Editing a minibinder against a Halorubellus luciferase family protein

The target, a luciferase family protein from Halorubellus: MVRDESAASQLAATTALVAAAVEAWPGVIVREHPFGGTAFFLGTREFGHVHRSGLLDVNYNRSVRDALVAAGRTGRHSVHPDSGWTSYRIRDPSDVDGAVWLLRLSYLATAITLSRTQTGRRALATLDLDAELDALDAPAPVTERYRQRARNLGLAA

The starting minibinder: MSELDRYLEAFGGEDPEEAIAEFLYQAAQSALNDDDDEVLDEDDEERLQRIIRSLSPEEAERLARRFAELLERGDFDEFVRQFKELLRR

In silico complex, binder last:
Amino acid sequence: MVRDESAASQLAATTALVAAAVEAWPGVIVREHPFGGTAFFLGTREFGHVHRSGLLDVNYNRSVRDALVAAGRTGRHSVHPDSGWTSYRIRDPSDVDGAVWLLRLSYLATAITLSRTQTGRRALATLDLDAELDALDAPAPVTERYRQRARNLGLAA
Amino acid sequence: MSELDRYLEAFGGEDPEEAIAEFLYQAAQSALNDDDDEVLDEDDEERLQRIIRSLSPEEAERLARRFAELLERGDFDEFVRQFKELLRR
């Protein structure tokens, strides 16, 4: 009982740190996700959610998902293994940076997807996308895919 | 075992109709995020939610099973095509 309460309290505090970091990003709206989780939106489009259990689910393009899994940054989603869904287990504060990293990568892709909307343009205007991608230091195929997509859409790179 | 069956085992016990709707929403995210050329407007998310809410429980389950079957056999292009046709309803 006491052990369970302490572990649940630590987990809730840890996921709150992730949410607080992500909520600070331009245009982000934090909402309740079904079954007691937390979902992160850029405007009206979700770019990730965390379950009460600490499981962070993030969807990417399938080739990006494969590269992130191969690099050990996240795992394949056990329920959705045939799509771009990933799952990252948050257990304690040492997992916060990895979770925020994954969400930042998804946030950038989402801002690019919304680049012709007011929400997406406002978010992108606060960013140096090239500098953001350098700082993330994602696997080279992921970084190149994001840069190529931005170039194809006429966004600064 | 299908992705829908796995999803319902994980989440469906509390509210299977909500779990099916959430499965459809997550399938929609996969279809939309896999197209690098896709740009969306802010109404697309609300339209998606409206379409999912308009389905009867039977329609929602049939659609979710159809998408799960396409995903399992690796026919992702057909899954995306059928999903985009749904958005035009």

All structures and binding outcomes here are computed predictions, with no experimental measurements behind them.

In the first trial, with Phe11→Tyr and Glu17→Gln, the binder was expected to bind far less tightly than the starting design. Phe11, in its first helix, had packed against the target's Phe35 and His51, while Glu17 had no steady contact. The variant could not be placed confidently on the target. An added hydroxyl may suit that aromatic patch poorly, but the paired edits left the cause open.

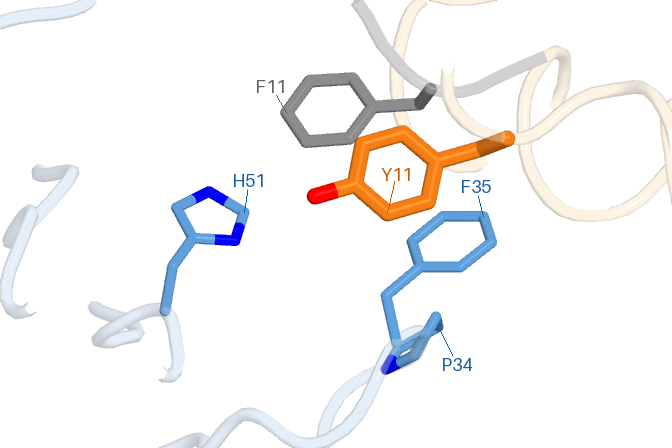
Phe11→Tyr laid onto the earlier pose near target Pro34, Phe35 and His51, with the old side chain gray, the new one orange and target residues blue. Each close-up shows one of several predicted models, with close polar atoms joined by dashes; the text follows the consensus of the predictions, so the two can differ.

The binder with Glu22→Gln and Gln29→Glu, both in the second helix, was a weaker predicted hit than the starting design. Gln22 removed a negative charge near the target's Glu46 and packed on its Pro34. Gln29 had rested on the target's Trp85, whereas Glu29 only grazed Trp85, Asn59 and Glu46. The pose shifted, and the binder's Asp34 lost a backbone hydrogen bond to target Asn61. One possible repulsion may have been traded for another.

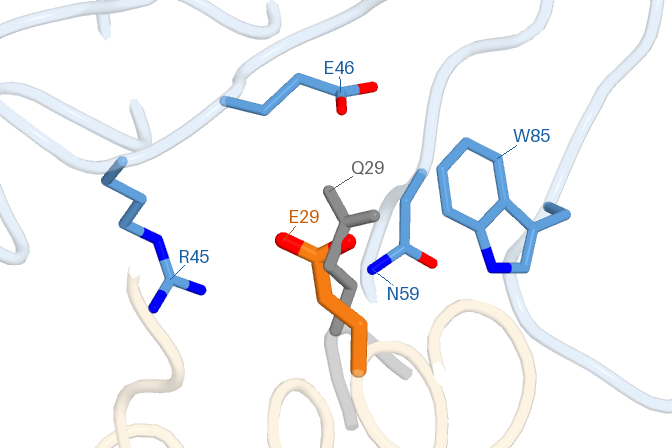
Gln29→Glu beside target Arg45, Glu46, Asn59 and Trp85.

Leu71→Ile was predicted to be favorable for binding. In the fourth helix, leucine had hardly reached the target's Asp82, but isoleucine packed against it. The binder's Asn33 also gained a hydrogen bond to the backbone of target Asn59. The two side chains are equal in size and branch differently, so the gain probably came from shape. This variant became the best design so far.

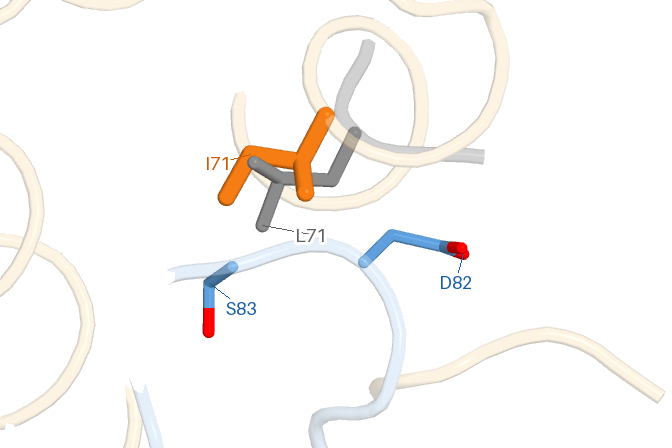
Leu71→Ile beside target Asp82 and Ser83.

With Gln29→Tyr, the binder was expected to bind far less tightly than the best design so far. Gln29 had fitted against the target's Glu46 and Trp85, and with tyrosine no reliable pose emerged. A neighboring tryptophan can look like an invitation to stack rings, but this spot may lack room for a bulky, rigid side chain.

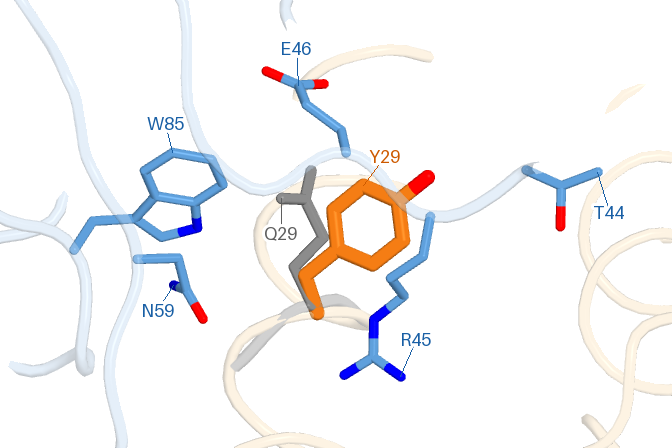
Gln29→Tyr among target Arg45, Glu46, Asn59 and Trp85.

Ala27→Thr with Asp36→Glu gave a weaker predicted hit than the best design so far. Thr27 brushed the target's His80, where alanine had made no steady contact. Asp36, in the loop after the second helix, had formed a salt bridge with target Arg145 and met Arg149 through packing and a backbone hydrogen bond. Glu36 kept the bridge but lost both links to Arg149, a plausible cost of its extra length.

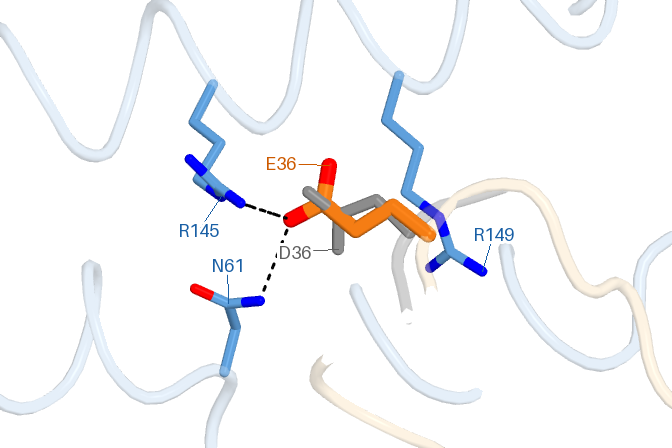
Asp36→Glu beside target Asn61, Arg145 and Arg149.

Ala27→Thr alone was predicted to be about neutral for binding and was not kept. The threonine again made only glancing contact with the target's His80, apparently too little to matter. That pointed toward Asp36→Glu as the costly edit in the previous trial.

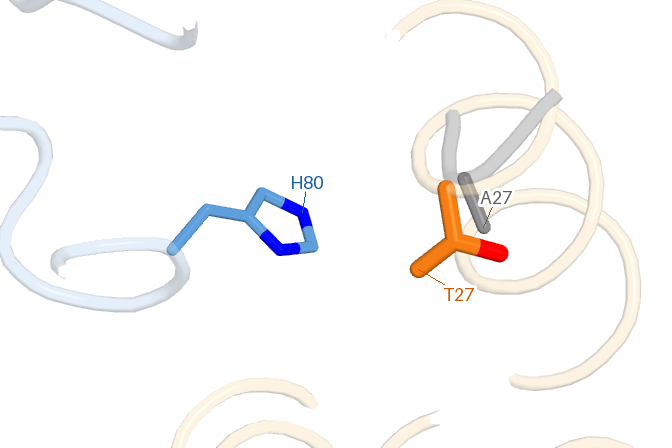
Ala27→Thr beside target His80.

With Glu3→Ser and Asp36→Glu, the binder was expected to bind less tightly than the best design so far. Glu3, in the first helix, had packed on and hydrogen-bonded to the target's His80, despite lying near the like-charged Asp82. The shorter serine lost His80 and touched Val79 instead. Glu36 held target Arg145 and added a hydrogen bond to Asn61, but no longer packed on Arg149. Either loss could have contributed.

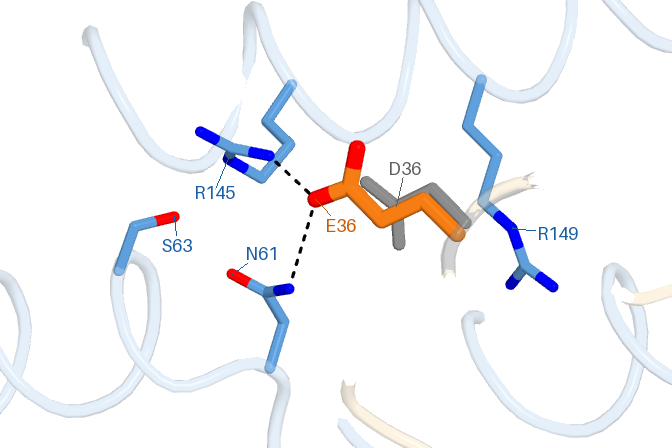
Asp36→Glu among target Asn61, Ser63, Arg145 and Arg149.

The binder carrying Glu3→Gln and Asp34→Glu was a weaker predicted hit than the best design so far. Gln3 exchanged the target's His80 for packing on Pro81 and a hydrogen bond to Asp82. At the end of the second helix, Glu34 reproduced aspartate's packing, hydrogen bond and salt bridge with target Arg62. Losing His80 was the more visible change, although a cost from the longer Glu34 could not be excluded.

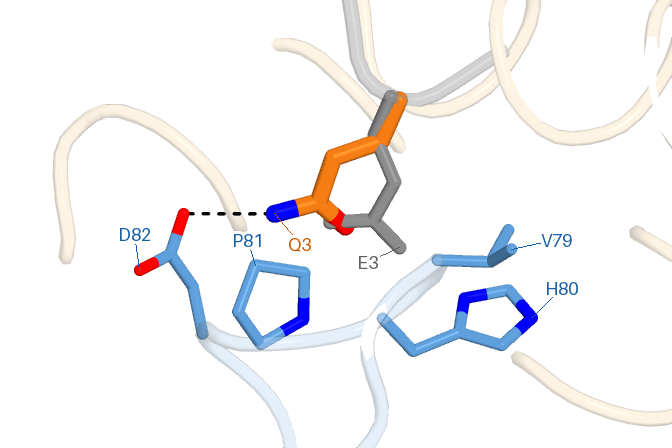
Glu3→Gln beside target Val79, His80, Pro81 and Asp82.

Glu3→Tyr with Leu32→Asp was predicted to be unfavorable for binding. Tyr3 kept a hydrogen bond to the target's His80 and added packing on Val79. Asp32, in the second helix, packed on target Arg45 as leucine had and also formed a salt bridge with it. Both looked like local gains, but the binder's Glu18 and Glu22 lost target Phe35, and its Gln29 lost Trp85. Those losses along the helix may have outweighed the new contacts.

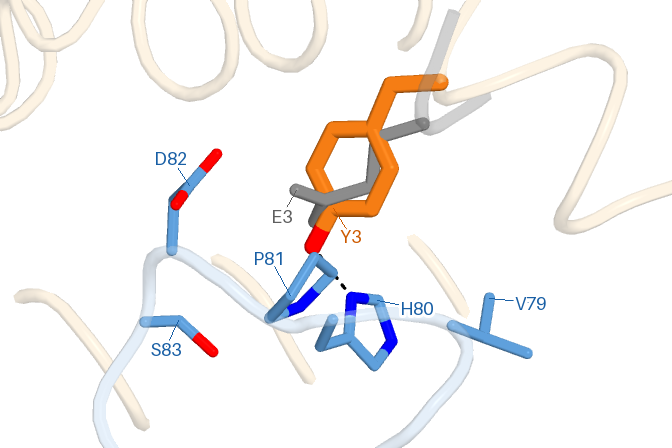
Glu3→Tyr beside the target stretch from Val79 to Ser83.

With the loop edits Asp41→Asn and Glu42→Lys, the binder was expected to bind far less tightly than the best design so far. Both original residues had lightly touched the target's Thr117. Asn41 instead skimmed Thr44, while Lys42 lay against the like-charged Arg31. The pose moved, and the binder's Glu3 lost its packing on target His80. With several target arginines around this loop, its negative charge may have mattered more than those light contacts suggested.

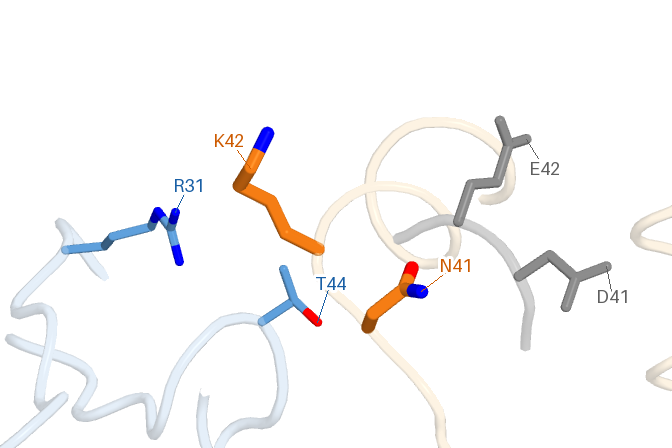
Glu42→Lys and Asp41→Asn near target Arg31 and Thr44, with the old binder laid onto the new pose.

Ala10→Leu with Gln29→Glu gave a far weaker predicted hit than the best design so far. Ala10, in the first helix, had no steady target contact, while Gln29 had packed on target Glu46 and Trp85. No trustworthy pose was found for the variant. A negative charge beside Glu46 was again a suspect, though the larger leucine might also have disturbed the binder's own packing.

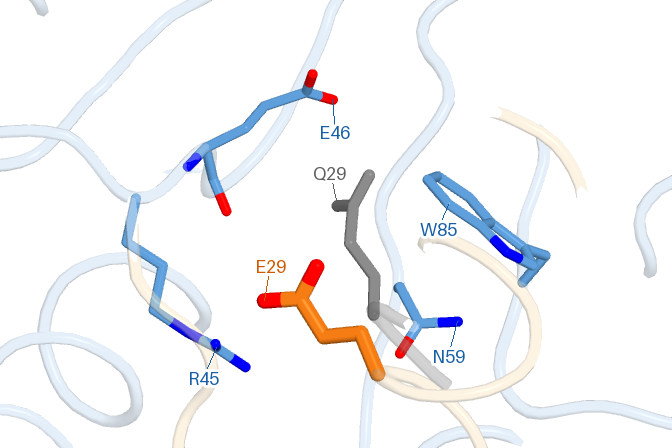
Gln29→Glu laid onto the earlier pose near target Arg45, Glu46, Asn59 and Trp85.

Tyr25→Val with Glu45→Leu was predicted to be strongly unfavorable for binding. The binder's Tyr25 had reached from the second helix to target Glu46, whereas the small valine made no steady contact. In the third helix, Leu45 kept glutamate's packing on the target's Arg45 but lost Thr44, and it offered the arginine no opposite charge. The binder's Asp36 and Glu38 also lost their backbone hydrogen bonds to target Arg149, though Asp36 gained a salt bridge to it. The edits' separate effects remained unknown.

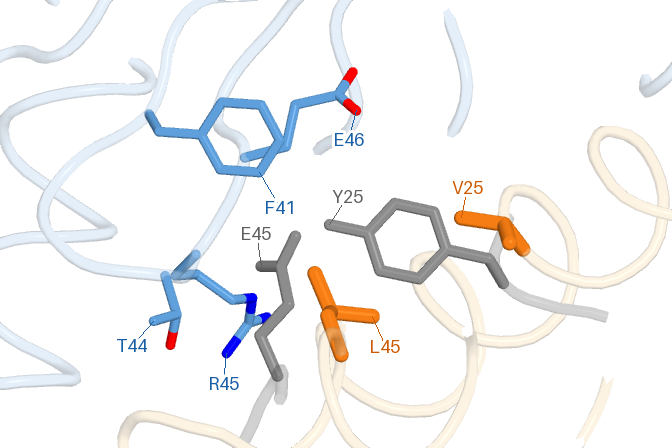
Glu45→Leu and Tyr25→Val near target Phe41, Thr44, Arg45 and Glu46.

With Asp36→Glu alone, the binder was expected to bind less tightly than the best design so far. Glutamate preserved the salt bridge to target Arg145 and the backbone hydrogen bond to Arg149, but its packing moved from Arg149 to Arg145. Since the charge was unchanged, the shorter aspartate seemed to fit these arginines better. Even a conservative edit can carry a cost.

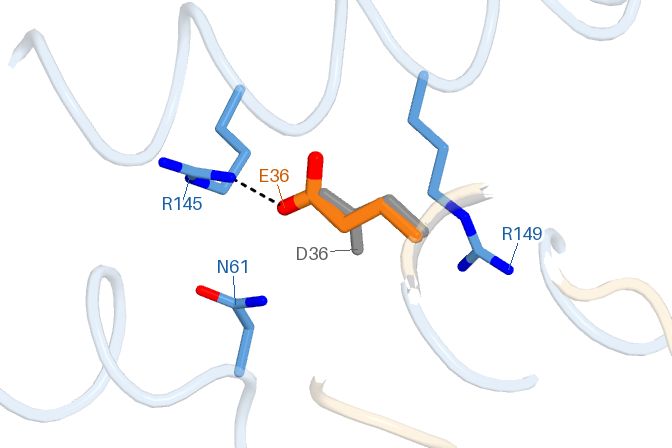
Asp36→Glu near target Asn61, Arg145 and Arg149.

The binder with Glu22→Gln and Leu32→Arg was a far stronger predicted hit and became the best design so far. Gln22 kept its packing on target Phe35, added Pro34 and removed the like charge near Glu46. Arg32 packed on the target's Arg45 even though both are positive, and the binder's Asp36 gained a hydrogen bond to target Asn61. Relieved repulsion at position 22 was an appealing explanation, but neither edit was tested alone, and the contacts did not show whether Arg32 helped.

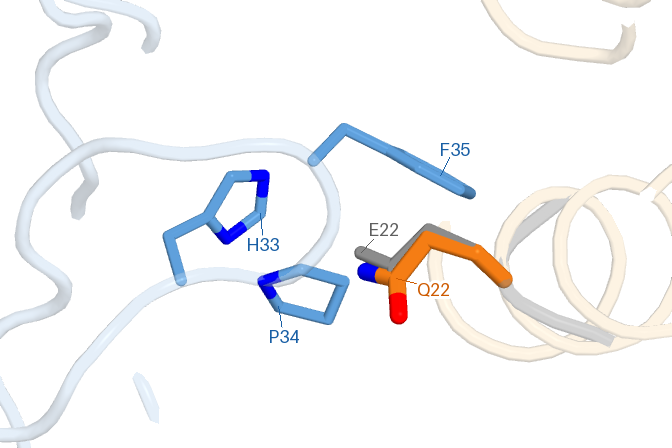
Glu22→Gln beside target His33, Pro34 and Phe35.

Gln29→Glu with Asp36→Glu was predicted to be strongly unfavorable for binding. Gln29 had packed on target Trp85, and Asp36 had engaged Asn61, Arg145 and Arg149. The variant had no dependable pose, so individual contacts could not be compared. Both edits had appeared in weaker variants before, and the improved design evidently could not absorb them together.

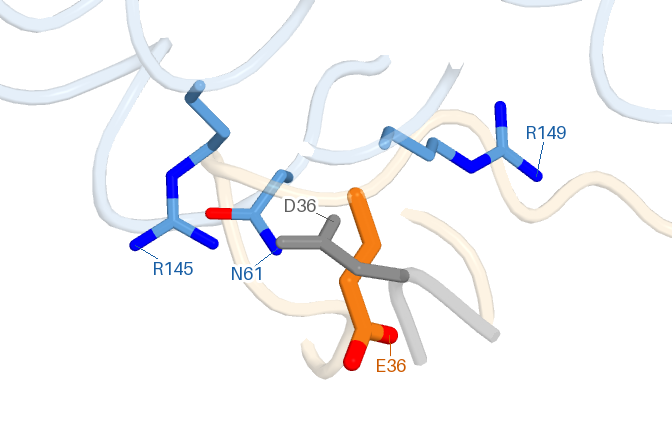
Asp36→Glu laid onto the earlier pose near target Asn61, Arg145 and Arg149.

With Ala27→Thr and Gln49→Lys, the binder was expected to bind far less tightly than the best design so far. Neither original residue had a steady target contact, yet the variant could not be positioned with confidence. Thr27 had been tolerated in an earlier design, which cast some suspicion on the new positive charge in the third helix. The contacts offered no explanation.

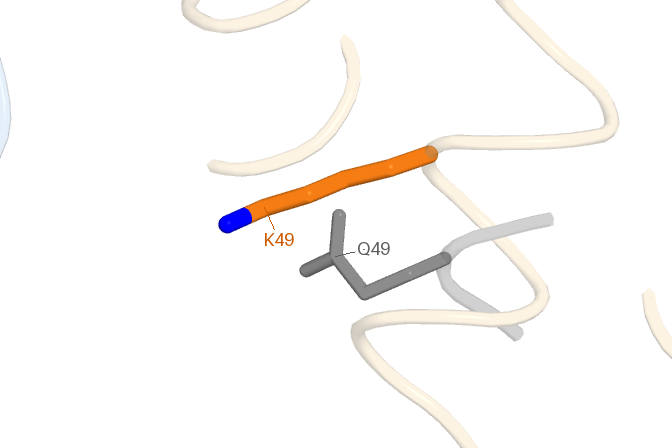
Gln49→Lys laid onto the earlier pose, with no target residue close enough to be drawn.

The reversion Ile71→Leu gave a far weaker predicted hit than the best design so far. Leucine once more fell short of firm contact with the target's Asp82, and the binder's Phe76 lost its packing on target Ser83. The binder's Glu3 gained packing on target Pro81, apparently without compensating. Isoleucine had now been preferred in two different designs, supporting the idea that its shape helps seat this side of the binder.

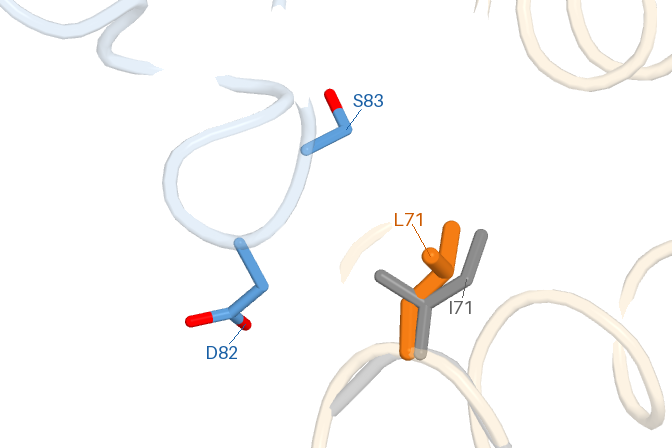
Ile71→Leu beside target Asp82 and Ser83.

The best design overall carried Leu71→Ile, Glu22→Gln and Leu32→Arg. It had a confidently modelled interface and was predicted to bind far better than the start.

Its sequence: MSELDRYLEAFGGEDPEEAIAQFLYQAAQSARNDDDDEVLDEDDEERLQRIIRSLSPEEAERLARRFAELIERGDFDEFVRQFKELLRR

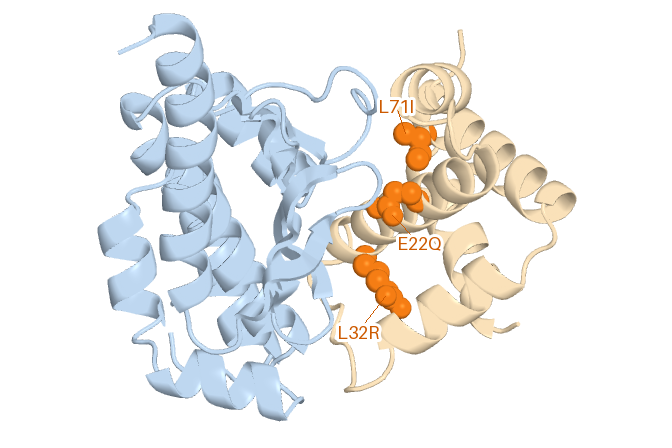
The final complex, with the target pale blue, the binder pale orange and the side chains that differ from the start as orange spheres.

The predictions favor a binder whose second helix presents mostly neutral, polar side chains: Gln22 against target Pro34 and Phe35, Gln26 against His80 and Trp85, Gln29 against Trp85, and Ser30 and Asn33 hydrogen-bonded to Asn59. They favor acidic residues farther along, with Asp34 at target Arg62, the short Asp36 at Arg145 and Arg149, and Glu45 at Arg45. Nonpolar packing comes from Phe11 on target Phe35 and His51, Tyr7 and Phe23 on His80, Val39 on Leu153, Leu40 on Thr113, Phe76 on Arg62 and Ser83, and the beta-branched Ile71 on Asp82. Many of these positions were never varied, so their roles rest on modelled contacts alone, and Gln22 and Arg32 are supported only as a pair.

The clearest things to avoid, by these predictions, are tyrosine at binder position 29, glutamate at 36 and leucine at 71. Combined edits also argue, less directly, against glutamate at 29, replacing Glu3, Phe11, Tyr25 or Glu45, and making the loop at 41 and 42 more positive.